A helical methionine lies at the heart of the site examined here, on a SKP1-like protein from Triticeae. The binder is a nanobody, and each step applies mutations to the incumbent, the best design so far. All structures, and all gains or losses in binding, are computed rather than measured.

Target sequence: MKMVRLRSSDGEEFEVAAETIGAASKMIKGLLDEEVDVAVDVIPLPNVKGPILSRILDYVNRHFSGPDTSYIPMADDSLKRFDDSFVQVDQDLLFDLLHAANYLALQSLLDLTSKTVADQMRDKTLEEIRKKFNIVNDYTKDEEQEVRRENSWAFD

Starting nanobody: EVQLVESGGGLVKPGGSLRLSCAASGFTISSSFMFWFRQAPGKEREFVSAILPSGETVYADSVKGRFTISRDNAKNSLYLQMNSLRAEDTAVYYCVTLSLAPSRRRSYWGQGTLVTVSS

A model of the two together, with the target as the first chain:
Amino acid sequence: MKMVRLRSSDGEEFEVAAETIGAASKMIKGLLDEEVDVAVDVIPLPNVKGPILSRILDYVNRHFSGPDTSYIPMADDSLKRFDDSFVQVDQDLLFDLLHAANYLALQSLLDLTSKTVADQMRDKTLEEIRKKFNIVNDYTKDEEQEVRRENSWAFD
Amino acid sequence: EVQLVESGGGLVKPGGSLRLSCAASGFTISSSFMFWFRQAPGKEREFVSAILPSGETVYADSVKGRFTISRDNAKNSLYLQMNSLRAEDTAVYYCVTLSLAPSRRRSYWGQGTLVTVSS
């Protein structure tokens, strides 16, 4: 089994089966295909921190293990329970997982994390969403007042 | 720099339809959380709809079944198709994006477009 080393943005290194990570990540698959004739020592992932990469590899190994490295669907209760537990994390970690899944073109994880975030948004006010997602208000006072002035005459 | 420019607002009778557009620049819409929010006169801004990088969509209960959010990744544009409009849908509608970069989690807002539903 061919192994590949991945280096996180903070310098942590991890080993994973090339077939497993290549089946999960279109980005890494593309890199492995370009280097088929040359041994790959380490693939640097400058946008993914070590703790995030570690969790991603847990997900990948659980869902893309097996003889053909095909995605293992949530056909049984144990994989469903794994995924439910996997996304029961604080908001910062969930966003980091989503961001990293998008960067790695890891579609199955992007779908899982995106669905989780979508479920959190249902029937929230703007302030609830801002608090939940730790967002600051980027509207300046002048910009907000100008938008209100430009539209206020339509309410009269 | 991030810019969001809404268009398509106007006056429409109850039961009518409008399609709002939001042209985005300075970022890739398919890699971002995109939202529609609205603010009726004298009320707080409220969530209308979202589309996530995966393509997953979310709707407030008040608009579900009547409004459809969509995007065109090639044009880097967000849309809101509003059908069966009601007087309570009268508001300024805002296109919003959320940056998920770990160092800069902040929202960016367009200037808004006015939708008036009136006889």

Numbering is sequential along each chain, not by antibody convention. The target's methionine, M121, initially meets the binder's F33 and F35 in CDR1 and V58 in CDR2. CDR3 reaches target D92, F95 and I135, while framework residues cover target L126 and I129.

## Step 1: CDR1 and CDR3

With F35Y and R106K, predicted affinity falls sharply. In the starting design, binder F35 rests on target M121, while binder R106 only grazes target I135, V136 and D138. The variant cannot be placed reliably, so its contacts are unknown. A hydroxyl may be costly to bury beside methionine, but neither mutation is tested alone.

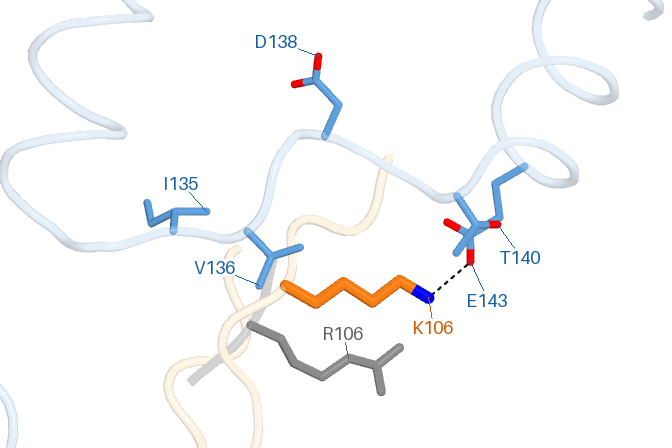
R106K near target I135, V136 and D138, with the old side chain gray, the new one orange and target residues blue. Here and below, any dashes link polar atoms that lie close in one sampled model; the discussion ignores those that don't recur across predictions.

## Step 2: Positions 98 and 105

The variant carrying L98I and R105W scores far below the incumbent. In the original CDR3, L98 contacts target I135, and R105 lies against target F95 while forming salt bridges with D92 and D96. No dependable pose emerges, although tryptophan's inability to balance those acidic charges offers a plausible explanation.

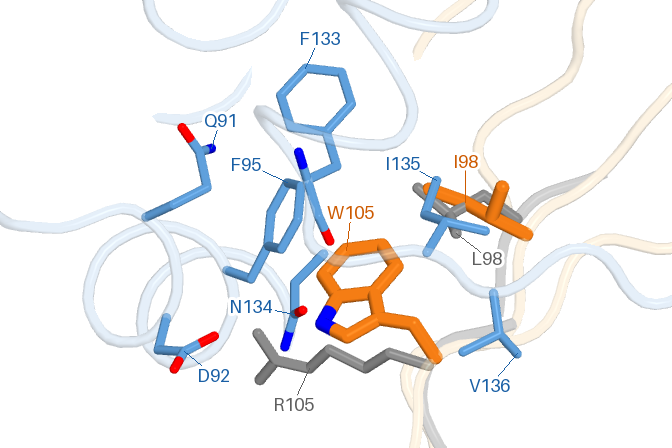
R105W and L98I, laid onto the earlier pose, near target D92, F95 and I135.

## Step 3: Along CDR3

L100S, A101L and S107F together raise predicted affinity greatly, and this variant becomes the incumbent. Binder S107 offered a backbone hydrogen bond to target D138; F107 instead lies against target L126, R130 and I135. Binder position 100 gives up target F95 and merely brushes H99, while the new L101 finds no stable partner.

The pose shifts, and binder R105 trades its salt bridge with target D96 for a hydrogen bond to the F133 backbone. Covering a largely nonpolar patch with an aromatic ring may help, though the gain belongs to the mutations jointly.

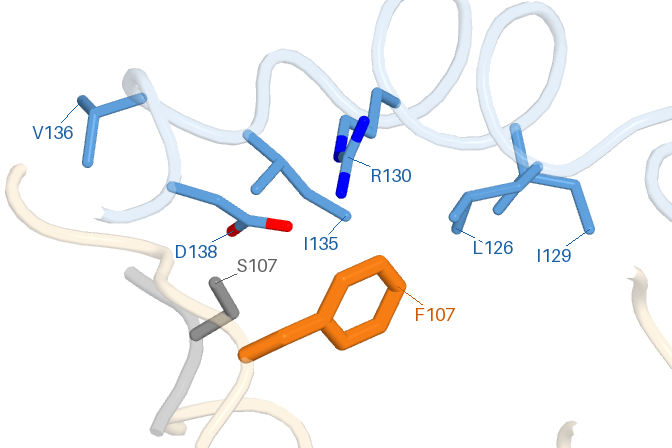
S107F among target L126, R130, I135 and D138.

## Step 4: Positions 31 and 107

Introducing S31Y and F107K sends predicted affinity steeply down. Binder S31, in CDR1, scarcely reaches target N102, whereas binder F107 covers target L126, R130 and I135. Lysine probably suits that patch poorly, bringing positive charge near nonpolar residues and an arginine, but the variant's pose is too uncertain to confirm this.

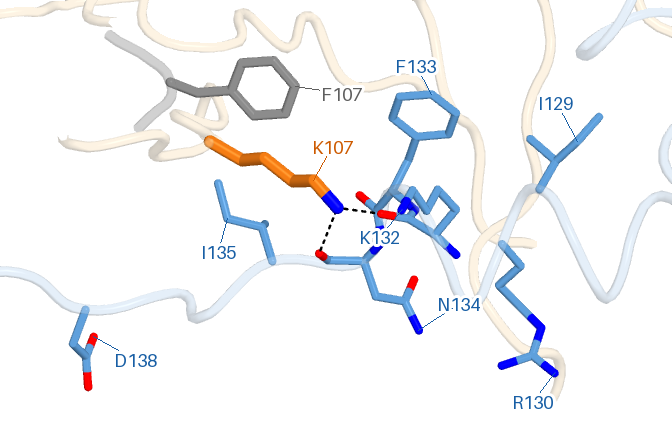
F107K near target I129, R130 and I135.

## Step 5: Positions 33, 103 and 105

F33L, S103M and R105K yield a design that scores below the incumbent. In a shifted pose, binder L33 retains target F95 but loses L98 and V117. Binder K105 keeps the salt bridge to target D92, yet loses I135 and the hydrogen bond to the F133 backbone. Binder position 103 has no lasting contact in either form. Leucine may cover too little surface, or charge alone may not replace arginine's hydrogen bonding.

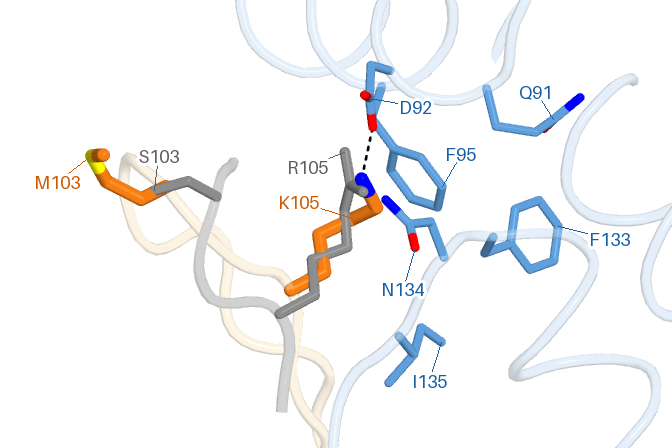
R105K and S103M with target D92, F95, F133 and I135.

## Step 6: Positions 31 and 105

Predicted affinity drops heavily with S31L and R105F. Binder L31 gains a backbone hydrogen bond to target N102. Binder F105 lies against target F95 and H99, but its ring cannot reproduce arginine's bonds to D92 and F133. That loss is a likely contributor, as is a change of pose that separates binder A50 and L52 from target M121.

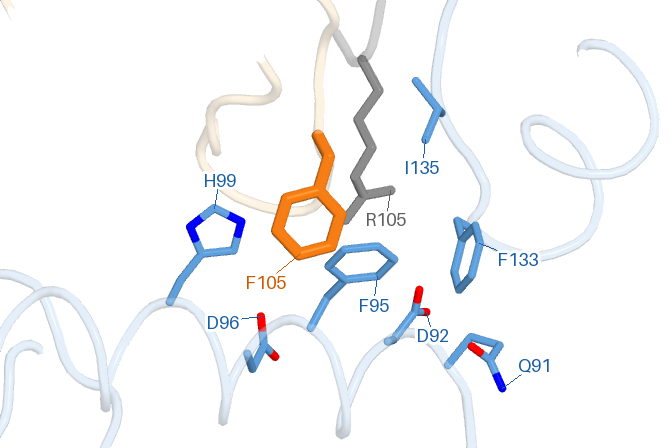
R105F beside target D92, F95, H99 and F133.

## Step 7: The phenylalanines

Combining F33T, F35M and F107K puts the variant far below the incumbent, without a reliable pose. In the incumbent, F33 covers target F95, L98 and V117, F35 meets target M121, and F107 sits by target L126 and I135. Removing these rings together presumably sacrifices much nonpolar packing. F107K recurs from step 4, again in company.

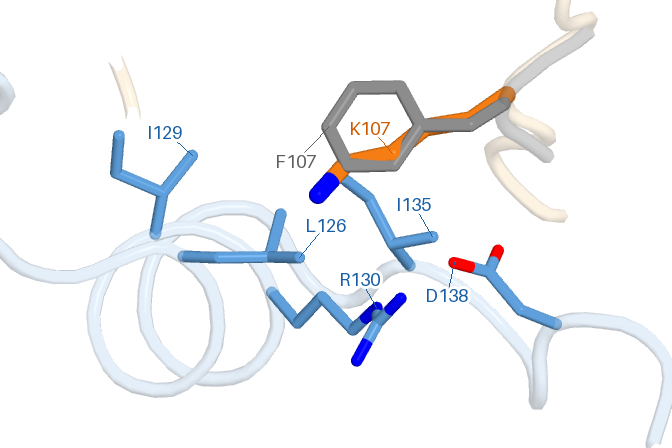
F107K, laid onto the earlier pose, near target L126, R130 and I135.

## Step 8: CDR1 and CDR2

With S31Y and P53I, predicted affinity falls. Binder I53 settles against target L98 and N102, which proline only skimmed, while binder Y31 makes glancing contact with target H99 and N102. Binder R45 gains a salt bridge to target D138, but binder A50 leaves target M121. These mixed changes do not clearly explain the decline; proline's rigidity may help shape CDR2.

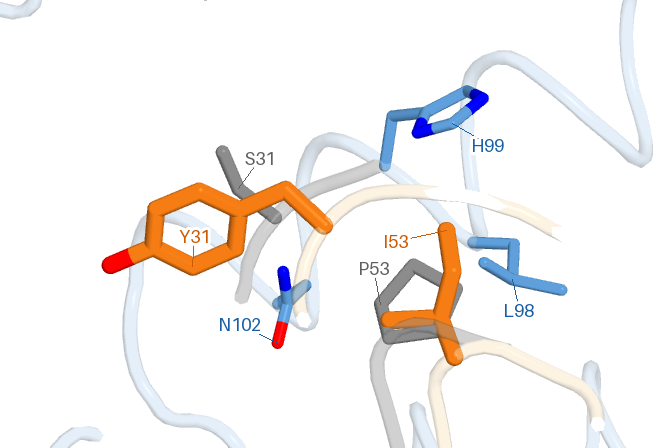
P53I and S31Y beside target L98, H99 and N102.

## Step 9: Positions 53 and 105

The pairing of P53L and R105I scores far below the incumbent. Binder L53 gains packing against target L98. Binder I105 keeps target I135 and the backbone bond with V136, but loses D92, F95 and F133. The pose moves, again parting binder A50 and L52 from target M121. A short, uncharged side chain seems unable to span the target's helix and loop as arginine does.

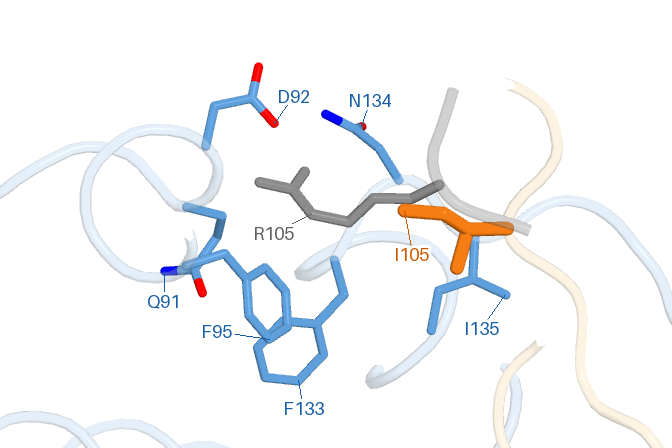
R105I near target D92, F95, F133 and I135.

## Step 10: Positions 52 and 106

L52F and R106F bring a large fall in predicted affinity. Binder F52 retains leucine's contacts with target S114, V117 and M121 and adds A118, while binder position 106 stays against target V136. The pose shifts and binder A50 loses target M121. Extra bulk may displace CDR2, but the contacts hardly account for so large a decline.

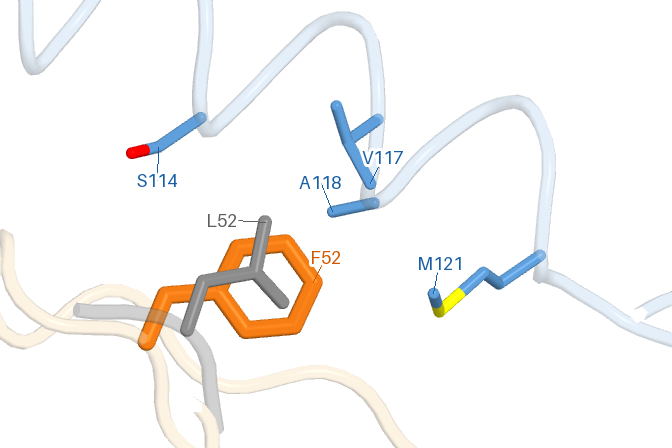
L52F against target S114, V117, A118 and M121.

## Step 11: Positions 31 and 58

After S31T and V58S, the design scores below the incumbent. Binder T31 remains at the fringe of target N102. Binder S58 keeps target A118 and hydrogen-bonds to its backbone, but loses valine's contact with target M121, which binder L52 also releases. The polar bond may be insufficient compensation for less packing around the methionine.

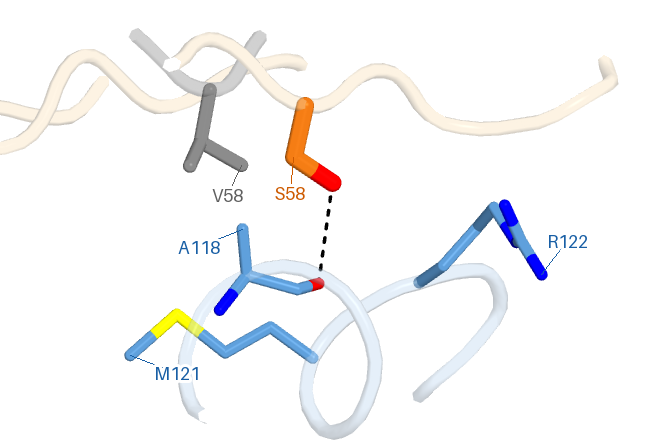
V58S beside target A118, M121 and R122.

## Step 12: Positions 35, 98 and 103

Predicted affinity falls sharply on introducing F35L, L98R and S103N. Binder L35 only grazes target M121, where the ring had packed. Binder R98 leaves target I135 for F95 and a salt bridge with D92, and binder N103 remains unengaged. In the altered pose, binder F33 loses target L98 and binder F37 loses target L126. The new charge pair apparently cannot offset the disturbed nonpolar contacts.

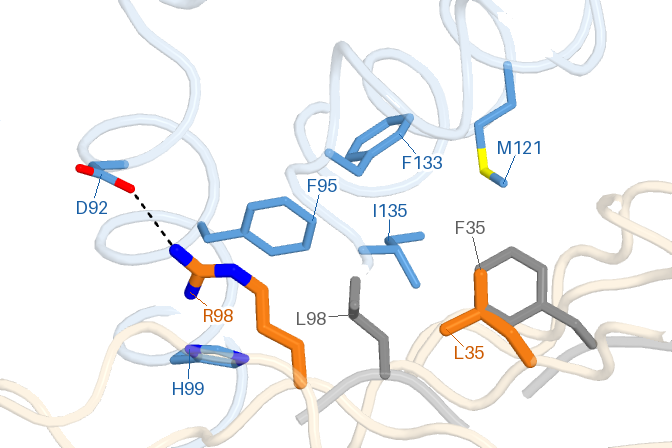
L98R and F35L with target D92, F95, M121 and I135.

## Step 13: The CDR1 rings

F33Y with F35W scores far below the incumbent. Binder Y33 keeps target F95 but exchanges L98 and V117 for H99. Binder W35 retains target M121 and adds F133. Both mutations preserve aromatic character while adding size, which suggests limited room at one or both positions.

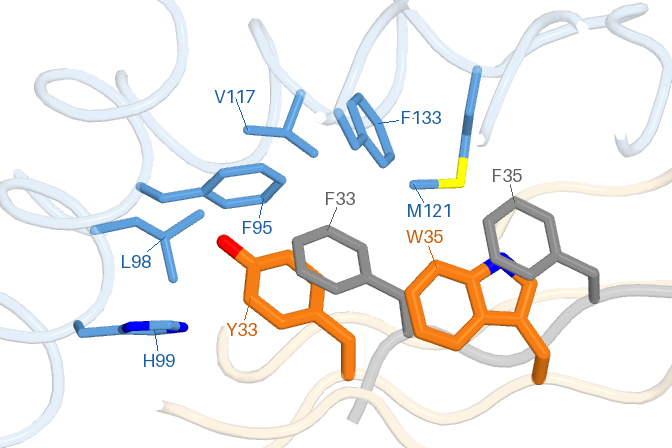
F33Y and F35W among target F95, L98, H99, M121 and F133.

## Step 14: Positions 33 and 99

With F33H and S99N, predicted affinity rises, and both mutations pass into the new incumbent. Binder H33 keeps target F95 and L98 while releasing V117; binder N99, like the serine before it, has no steady partner. The pose adjusts, bringing binder R45, S100 and L101 against target Y139, F95 and H99, respectively. The smaller ring may permit better seating, or asparagine may reshape CDR3.

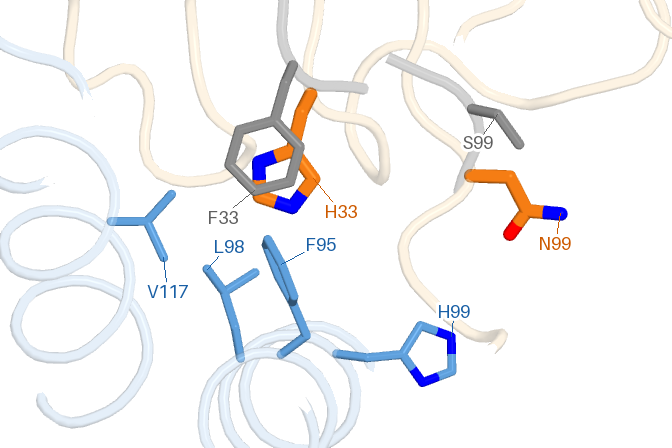
F33H and S99N near target F95, L98, H99 and V117.

## Step 15: Positions 56, 101 and 106

E56S, L101V and R106H lower predicted affinity and are not retained. Binder S56 loses target A118 and only brushes S114, while binder V101 preserves contact with target H99. Binder H106 engages target V136, N137 and D138 more closely than arginine did. However, the pose shifts: binder R45 loses its packing against target Y139, and binder S103 its hydrogen bonds to target D92 and N134. Those losses may outweigh the local gain.

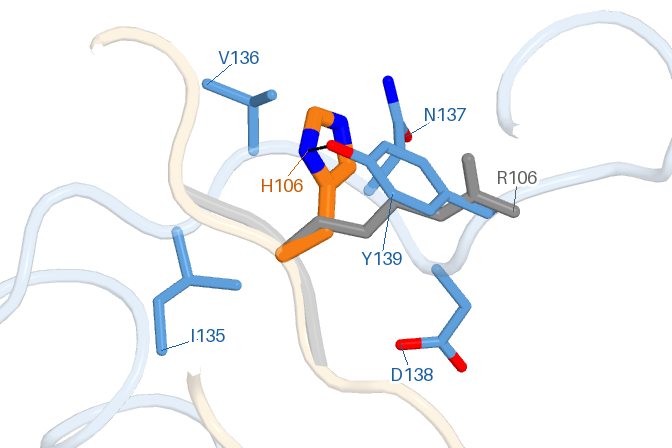
R106H near target V136, N137 and D138, with the old binder laid onto the new pose.

## What the predictions favor

The best design comes from step 14. It carries F33H, S99N, L100S, A101L and S107F, scores far above the starting nanobody, and has a confidently modelled interface.

Final nanobody: EVQLVESGGGLVKPGGSLRLSCAASGFTISSSHMFWFRQAPGKEREFVSAILPSGETVYADSVKGRFTISRDNAKNSLYLQMNSLRAEDTAVYYCVTLNSLPSRRRFYWGQGTLVTVSS

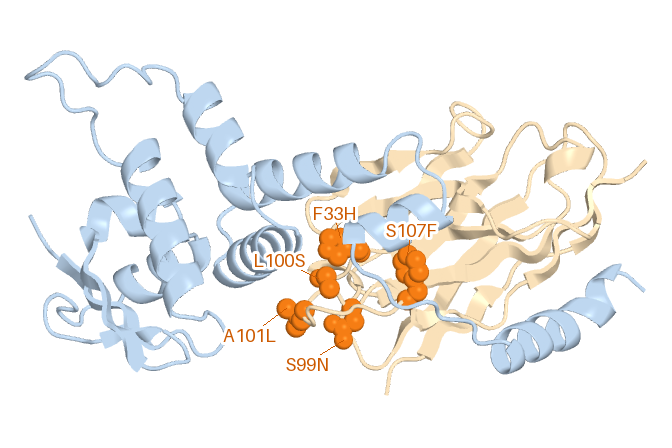
The final complex, with the target pale blue, the binder pale orange and side chains that differ from the start as orange spheres.

Because every step combines mutations, preferences at single positions remain inferences. The predictions favor a nonpolar enclosure of target M121 by binder F35, A50, L52 and V58, part of which is lost in many lower-scoring variants. They also favor a compact ring at binder position 33 that reaches both F95 and L98 of the target, and phenylalanine at binder position 107 against target L126 and I135. Arginine suits binder position 105, where it joins a salt bridge to target D92 with packing on F95 and a hydrogen bond to the F133 backbone.

The changes to avoid in the binder, on this evidence, are replacing R105 or P53, placing positive charge at 98 or 107, enlarging 33, 35 or 52, and trimming 35 or 58. Added contacts do not by themselves raise predicted affinity, particularly when packing around the target's methionine is given up in exchange.